The target is a regulatory LuxR family protein from Pantoea, possibly a single domain of it: MELKSTQGKKVYLTEQELSLSWLFMTGMTVNQIAYQMASPVHVIYYLKQKIMQKVGVRNNSEFILWLIHLRK

The starting design was an 86-residue minibinder: SIRRVIEGLLDPIPQTEAEAERRLAEVLRAIRASGAPVEELKRHVVDAFLKGLRTARNRREYATVWELAADAMDEVRRVERARAAQ

Computed backbone of the complex, before any changes:
Amino acid sequence: MELKSTQGKKVYLTEQELSLSWLFMTGMTVNQIAYQMASPVHVIYYLKQKIMQKVGVRNNSEFILWLIHLRK
Amino acid sequence: SIRRVIEGLLDPIPQTEAEAERRLAEVLRAIRASGAPVEELKRHVVDAFLKGLRTARNRREYATVWELAADAMDEVRRVERARAAQ
Repeated sequence: MELKSTQGKKVYLTEQELSLSWLFMTGMTVNQIAYQMASPVHVIYYLKQKIMQKVGVRNNSEFILWLIHLRK
Repeated sequence: SIRRVIEGLLDPIPQTEAEAERRLAEVLRAIRASGAPVEELKRHVVDAFLKGLRTARNRREYATVWELAADAMDEVRRVERARAAQ
């Protein structure tokens, strides 16, 4: 899915990246997401960090705000 | 069952706004009326979302899956808060 970063650049999120982003937006913890995705906790943290770098956010608060903005 | 009602939100992905609105209204009412544990409701919404996302073929369908599943989860969260306040 093609989206825009915080700086207006086009970014592409894979199905896995979209799934993970959506789960974070809904307020799930890393442990809950690891359970739902059948993935180790450290993999979920790694993927979250990679998505955040890709979309141009530096912390969890910026990430959640960016995801909420996508709904609108 | 509540599971089947929630599954019907995105299976198949609605192709018109009217159908999406009708299905969402049915799901929201079912969530409000359900006595099921909140964690079970969350699981059903997540499962519907993941299947919808895997099935989506274009930007419109991705947006539909994202938005409808988020609206359903918002309602589950609202039920969660209401039960916690009792």

The site was a mostly helical surface built around the target's L18, W22, L23, M25 and L67, with its charged E2, E15 and R71 nearby. The binder met it with V46, F49, L53 and R54 from helix 3 and a stretch of helix 4 running from R59 to R77. All structures and effects on binding here were computed from a model of the interface, not measured. Each design added one or two swaps to the current lead, the best binder up to that point, and was compared with it.

## Design 1: M73L/R77T

The complex bearing M73L/R77T was predicted to be far looser than the starting one. On binder helix 4, M73 had rested against the target's W22 and T26, while R77 hydrogen-bonded to the backbone of that same threonine. The variant could not be placed reliably on the target. Shorter side chains may have fallen out of reach, but neither swap could be blamed alone, and both were dropped.

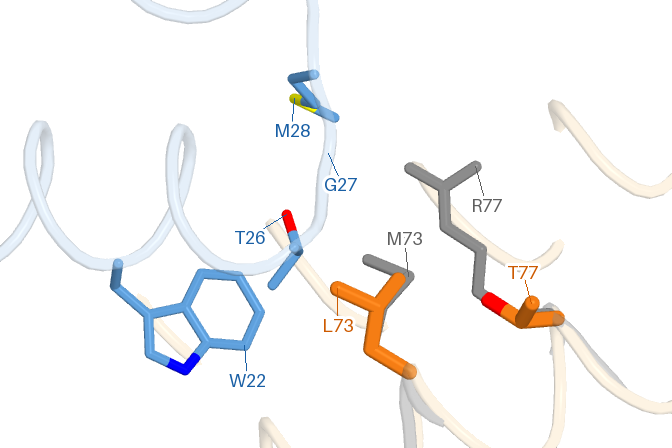
M73L/R77T is laid onto the earlier design's pose, with old side chains gray, new ones orange, and target W22, T26, G27 and M28 blue. Throughout, dashed lines are the polar contacts of just the one model drawn; the text goes by what most predictions agree on, which may be fewer bonds.

## Design 2: E26R/W66F

With E26R/W66F, the binder was expected to underperform the current lead by a wide margin. Its E26, on helix 2, had no stable contact with the target, whereas W66, on helix 4, lay among target L18, S21, W22, M25 and L67. No trustworthy bound structure emerged, and the effects of the charge reversal and the smaller ring could not be separated. The pair was discarded.

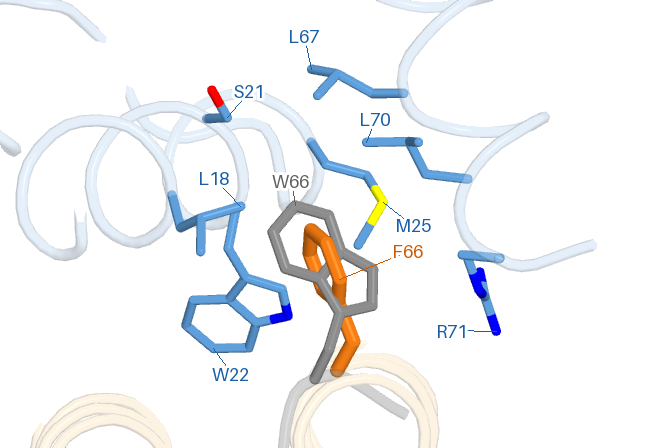
W66F is shown with target L18, S21, W22, M25, L67, L70 and R71.

## Design 3: D71N

For this binder, D71N was computed to be binding-neutral. The aspartate on helix 4 had formed a salt bridge with target R71. Asparagine hydrogen-bonded to that arginine instead, and binder E67 picked up a salt bridge to it, which may have made up for the lost charge. The starting design remained the current lead.

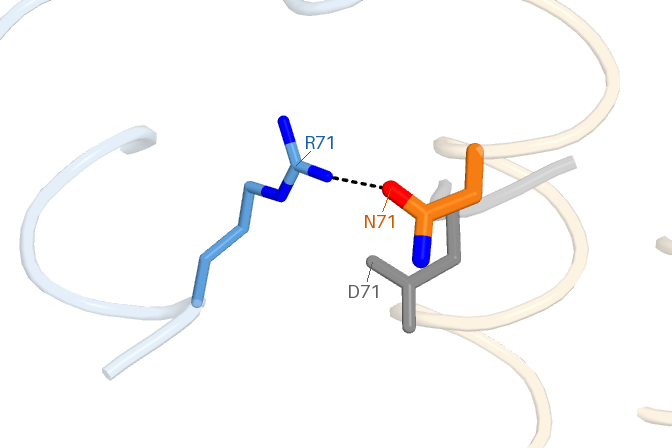
D71N is shown beside target R71.

## Design 4: R77H

Variant R77H had a predicted affinity similar to the current lead's. Histidine kept the hydrogen bond to the backbone of target T26, suggesting that this contact did not specifically need arginine. The swap was not kept.

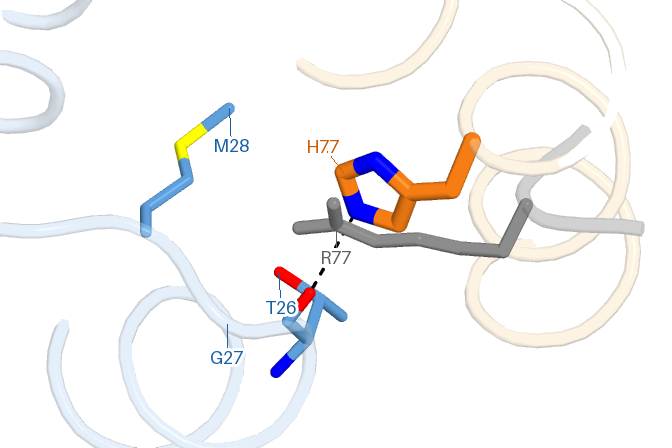
R77H appears with target T26, G27 and M28.

## Design 5: L53Y

For L53Y, modelled binding was much lower. The leucine on helix 3 had fitted against target E15, L18 and S19, and with tyrosine the binder's position became uncertain. A large, rigid ring with a polar tip was probably hard to accommodate so close to the target helix. Leucine stayed.

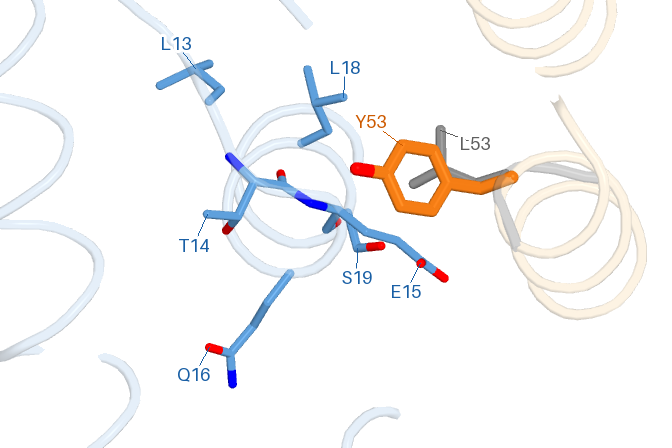
L53Y is laid onto the earlier design's pose, near target E15, L18 and S19.

## Design 6: L53M

The complex bearing L53M was predicted to be tighter than with the current lead. Methionine kept the packing against target E15 and L18, though not S19. Binder V46 gained contact with target Q36, and binder D47 hydrogen-bonded to it, while binder Y62 moved from target M1 and L18 to E15. A flexible, unbranched side chain may have let the helices settle more comfortably. This design became the current lead.

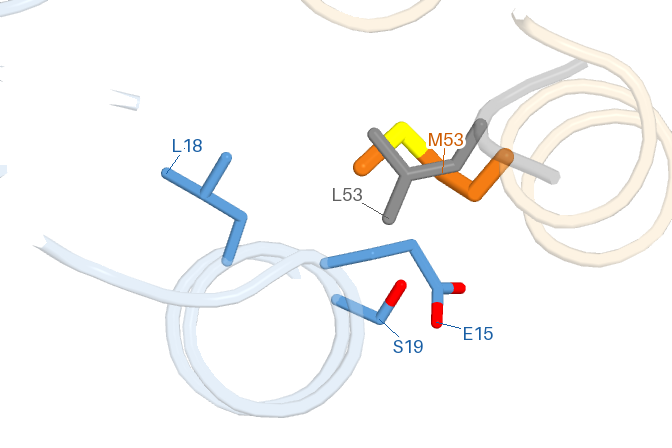
L53M is shown against target E15, L18 and S19.

## Design 7: Y62W

With Y62W, the binder was expected to underperform the current lead. The tyrosine on helix 4 had leaned on target E15, and tryptophan touched both that residue and target M1. The added contact did not explain the decline, and the swap was dropped.

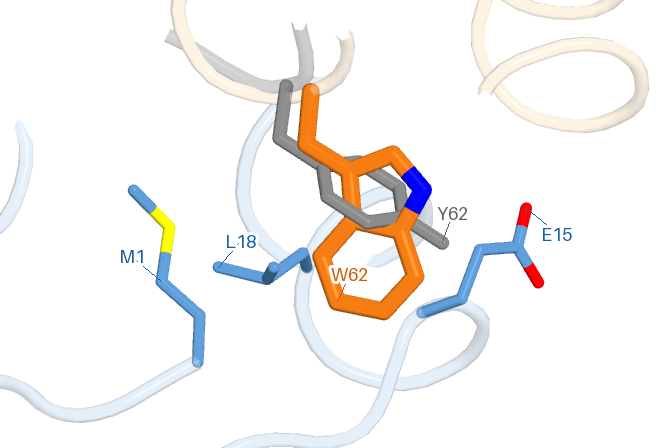
Y62W appears with target M1, E15 and L18.

## Design 8: L50N

L50N was computed to hinder binding severely. The leucine on helix 3 had only grazed target S19, L23 and Q36. Asparagine made no lasting contact, and binder V46 and D47 both lost their hold on target Q36. Leucine may have supported its neighbours in a way that asparagine, which is polar and a poor helix former, could not. The current lead was unchanged.

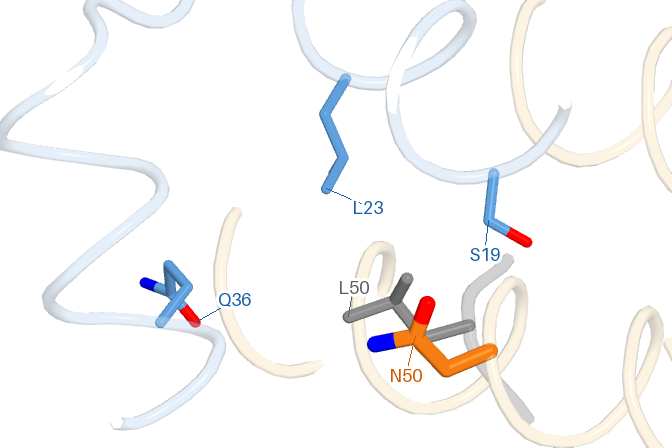
L50N is shown with target S19, L23 and Q36.

## Design 9: F49Q

Variant F49Q had far lower predicted affinity than the current lead. The phenylalanine on helix 3 had pressed against target S19 and W22, and the glutamine version gave no dependable bound arrangement. A polar amide was probably a poor substitute for an aromatic face beside the target's tryptophan. Phenylalanine was retained.

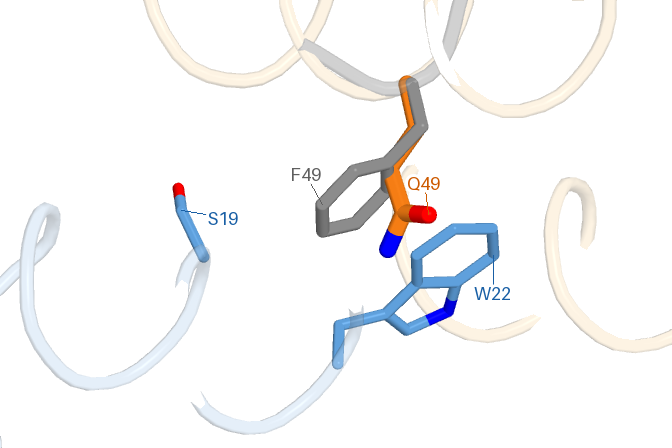
F49Q is laid onto the earlier design's pose, beside target S19 and W22.

## Design 10: R43Q

For R43Q, modelled binding was higher. The arginine on helix 3 had no consistent partner on the target, but glutamine hydrogen-bonded to target Q36. Binder D47 gave up its own bond to that residue, and binder Y62 regained target L18. Amides can both donate and accept hydrogen bonds, so the two glutamines may have made a better pair. R43Q joined L53M in the current lead.

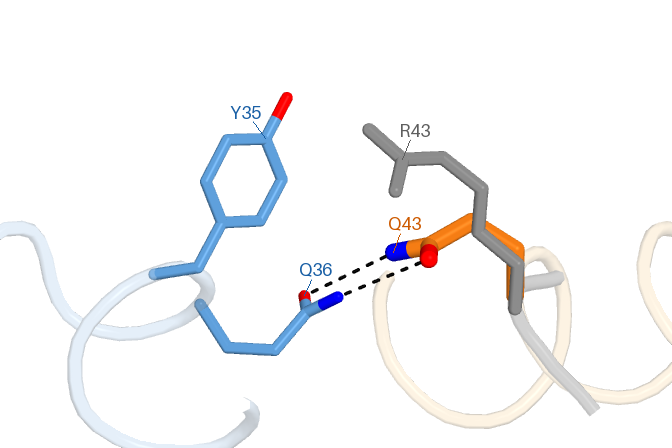
R43Q is shown near target Y35 and Q36.

## Design 11: R59D

The complex bearing R59D was predicted to be tighter than with the current lead. Binder R59, on helix 4, had formed a salt bridge and a backbone hydrogen bond with target E2 in the starting design, but by now it only lay against target M1. Aspartate kept that contact and hydrogen-bonded to the backbone of target E2, while binder L50 closed onto target Q36. A short carboxylate can accept a bond from a backbone NH, which may explain why it suited this spot despite the nearby glutamate. The swap was carried forward.

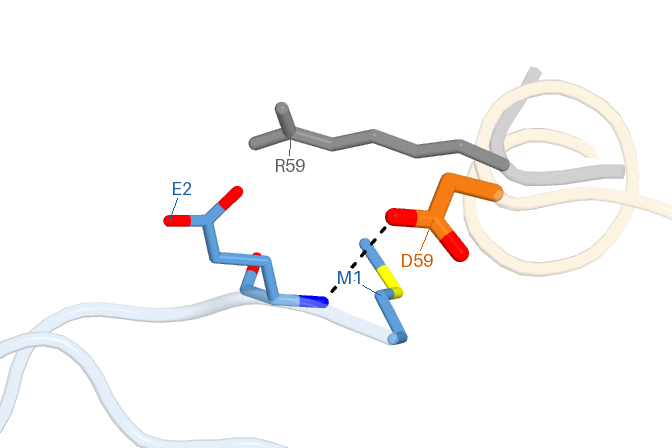
R59D appears beside target M1 and E2.

## Design 12: W66F

With W66F alone, the binder was expected to perform like the current lead. Phenylalanine kept the packing with target W22 and M25 and the backbone hydrogen bond to W22. It lost target L18, S21 and L67 but reached R71, and binder V45 met target W22, perhaps compensating. This cast suspicion on E26R in design 2, although the binder had changed since then. Tryptophan stayed.

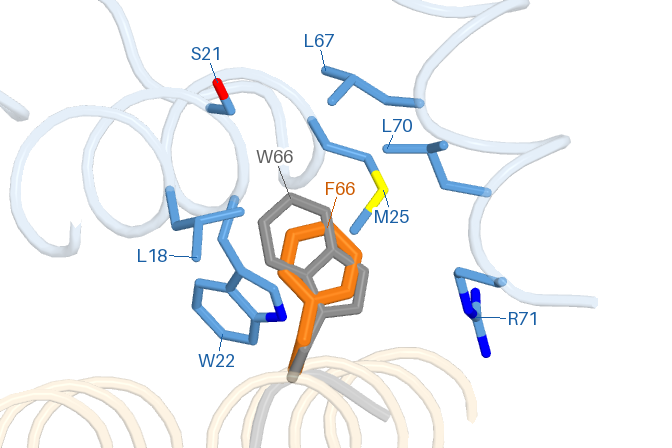
W66F is shown among target L18, S21, W22, M25, L67, L70 and R71.

## Design 13: E67N/R77K

For this binder, E67N/R77K was computed to help binding. On helix 4, E67 had brushed target L70 and R71, and asparagine brushed only the latter. Lysine preserved arginine's hydrogen bond to the backbone of target T26. Elsewhere, binder V46 regained packing against target L23, and binder W66 reached target L70. A small adjustment in fit may have been responsible, but neither swap could be credited alone. Both entered the current lead.

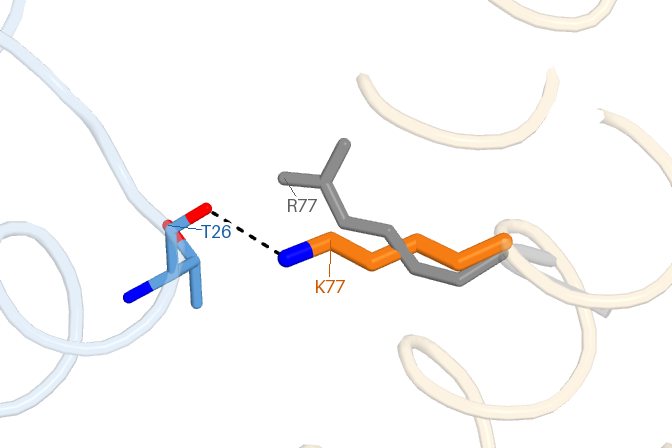
R77K is shown beside target T26.

## Design 14: D74Q

Variant D74Q had a predicted affinity similar to the current lead's. The salt bridge from this helix 4 aspartate to target R71 gave way to a glancing contact. Binder D71 also paired with that arginine, which may have cushioned the loss. The swap was not kept.

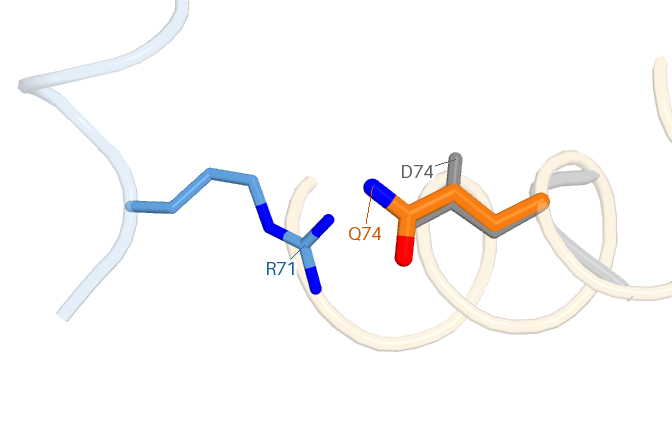
D74Q appears with target R71.

## Design 15: D71W

For D71W, modelled binding held steady. Tryptophan gave up the salt bridge to target R71 and only skimmed target R71 and K72. Together with D71N, this suggested a tolerant edge position, perhaps because binder D74 could still supply a negative charge. The current lead stood.

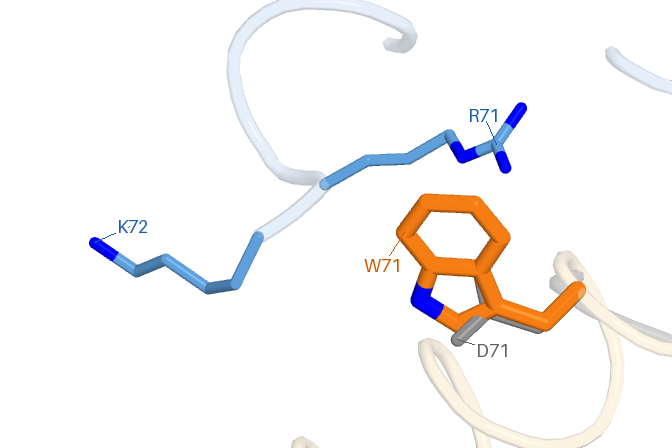
D71W is shown near target R71 and K72.

## Design 16: W66V

The complex bearing W66V was predicted to be far looser than with the current lead. Tryptophan had spanned target L18, S21, W22, M25, L67 and L70. Valine reached only L18 and W22 of these, though the backbone hydrogen bond survived. Binder V46 also lost target L23, and binder M73 lost target W22. Since phenylalanine had been tolerated in design 12, this patch probably needed a broad ring that a small, branched side chain could not replace. The swap was dropped.

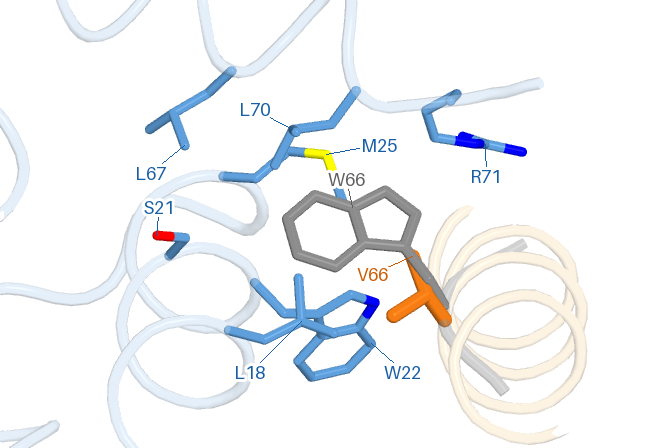
W66V is shown among target L18, S21, W22, M25, L67, L70 and R71.

## The final design and what the target favored

The best design carried R43Q/L53M/R59D/E67N/R77K and was predicted to bind far better than the start: SIRRVIEGLLDPIPQTEAEAERRLAEVLRAIRASGAPVEELKQHVVDAFLKGMRTARNDREYATVWNLAADAMDEVKRVERARAAQ

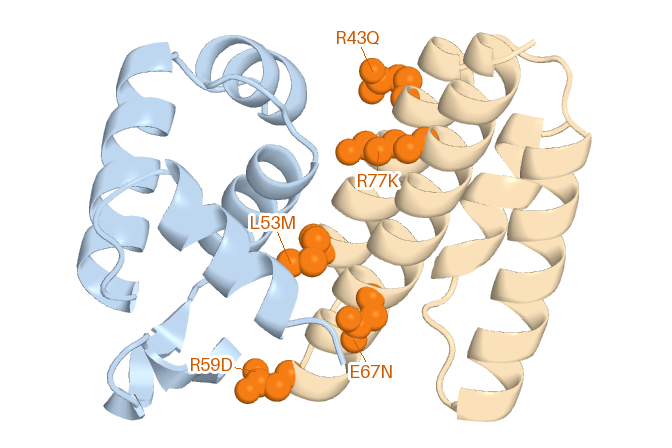
The final complex is shown with the target pale blue, the binder pale orange, and side chains that differ from the start as orange spheres.

The predictions favored a nonpolar core around the target's L18, W22 and L23. On the binder, that meant an aromatic ring at 66, phenylalanine at 49, leucine at 50 and flexible methionine at 53, with tyrosine preferred to tryptophan at 62. Binder V46, A69 and M73 completed this surface, though none was varied alone.

Around the core, the predictions favored hydrogen-bonding side chains: glutamine at binder position 43 for target Q36, and aspartate at 59 for the backbone of target E2. Lysine, arginine or histidine at binder position 77 could each reach the backbone of target T26, and the best design combined lysine there with asparagine at 67. Either salt bridge to target R71, from binder D71 or D74, could be given up singly at little predicted cost.

The swaps to avoid, by these predictions, were polar amides at binder positions 49 and 50, a bulky ring at 53 and a small side chain at 66, along with the pairs M73L/R77T and E26R/W66F.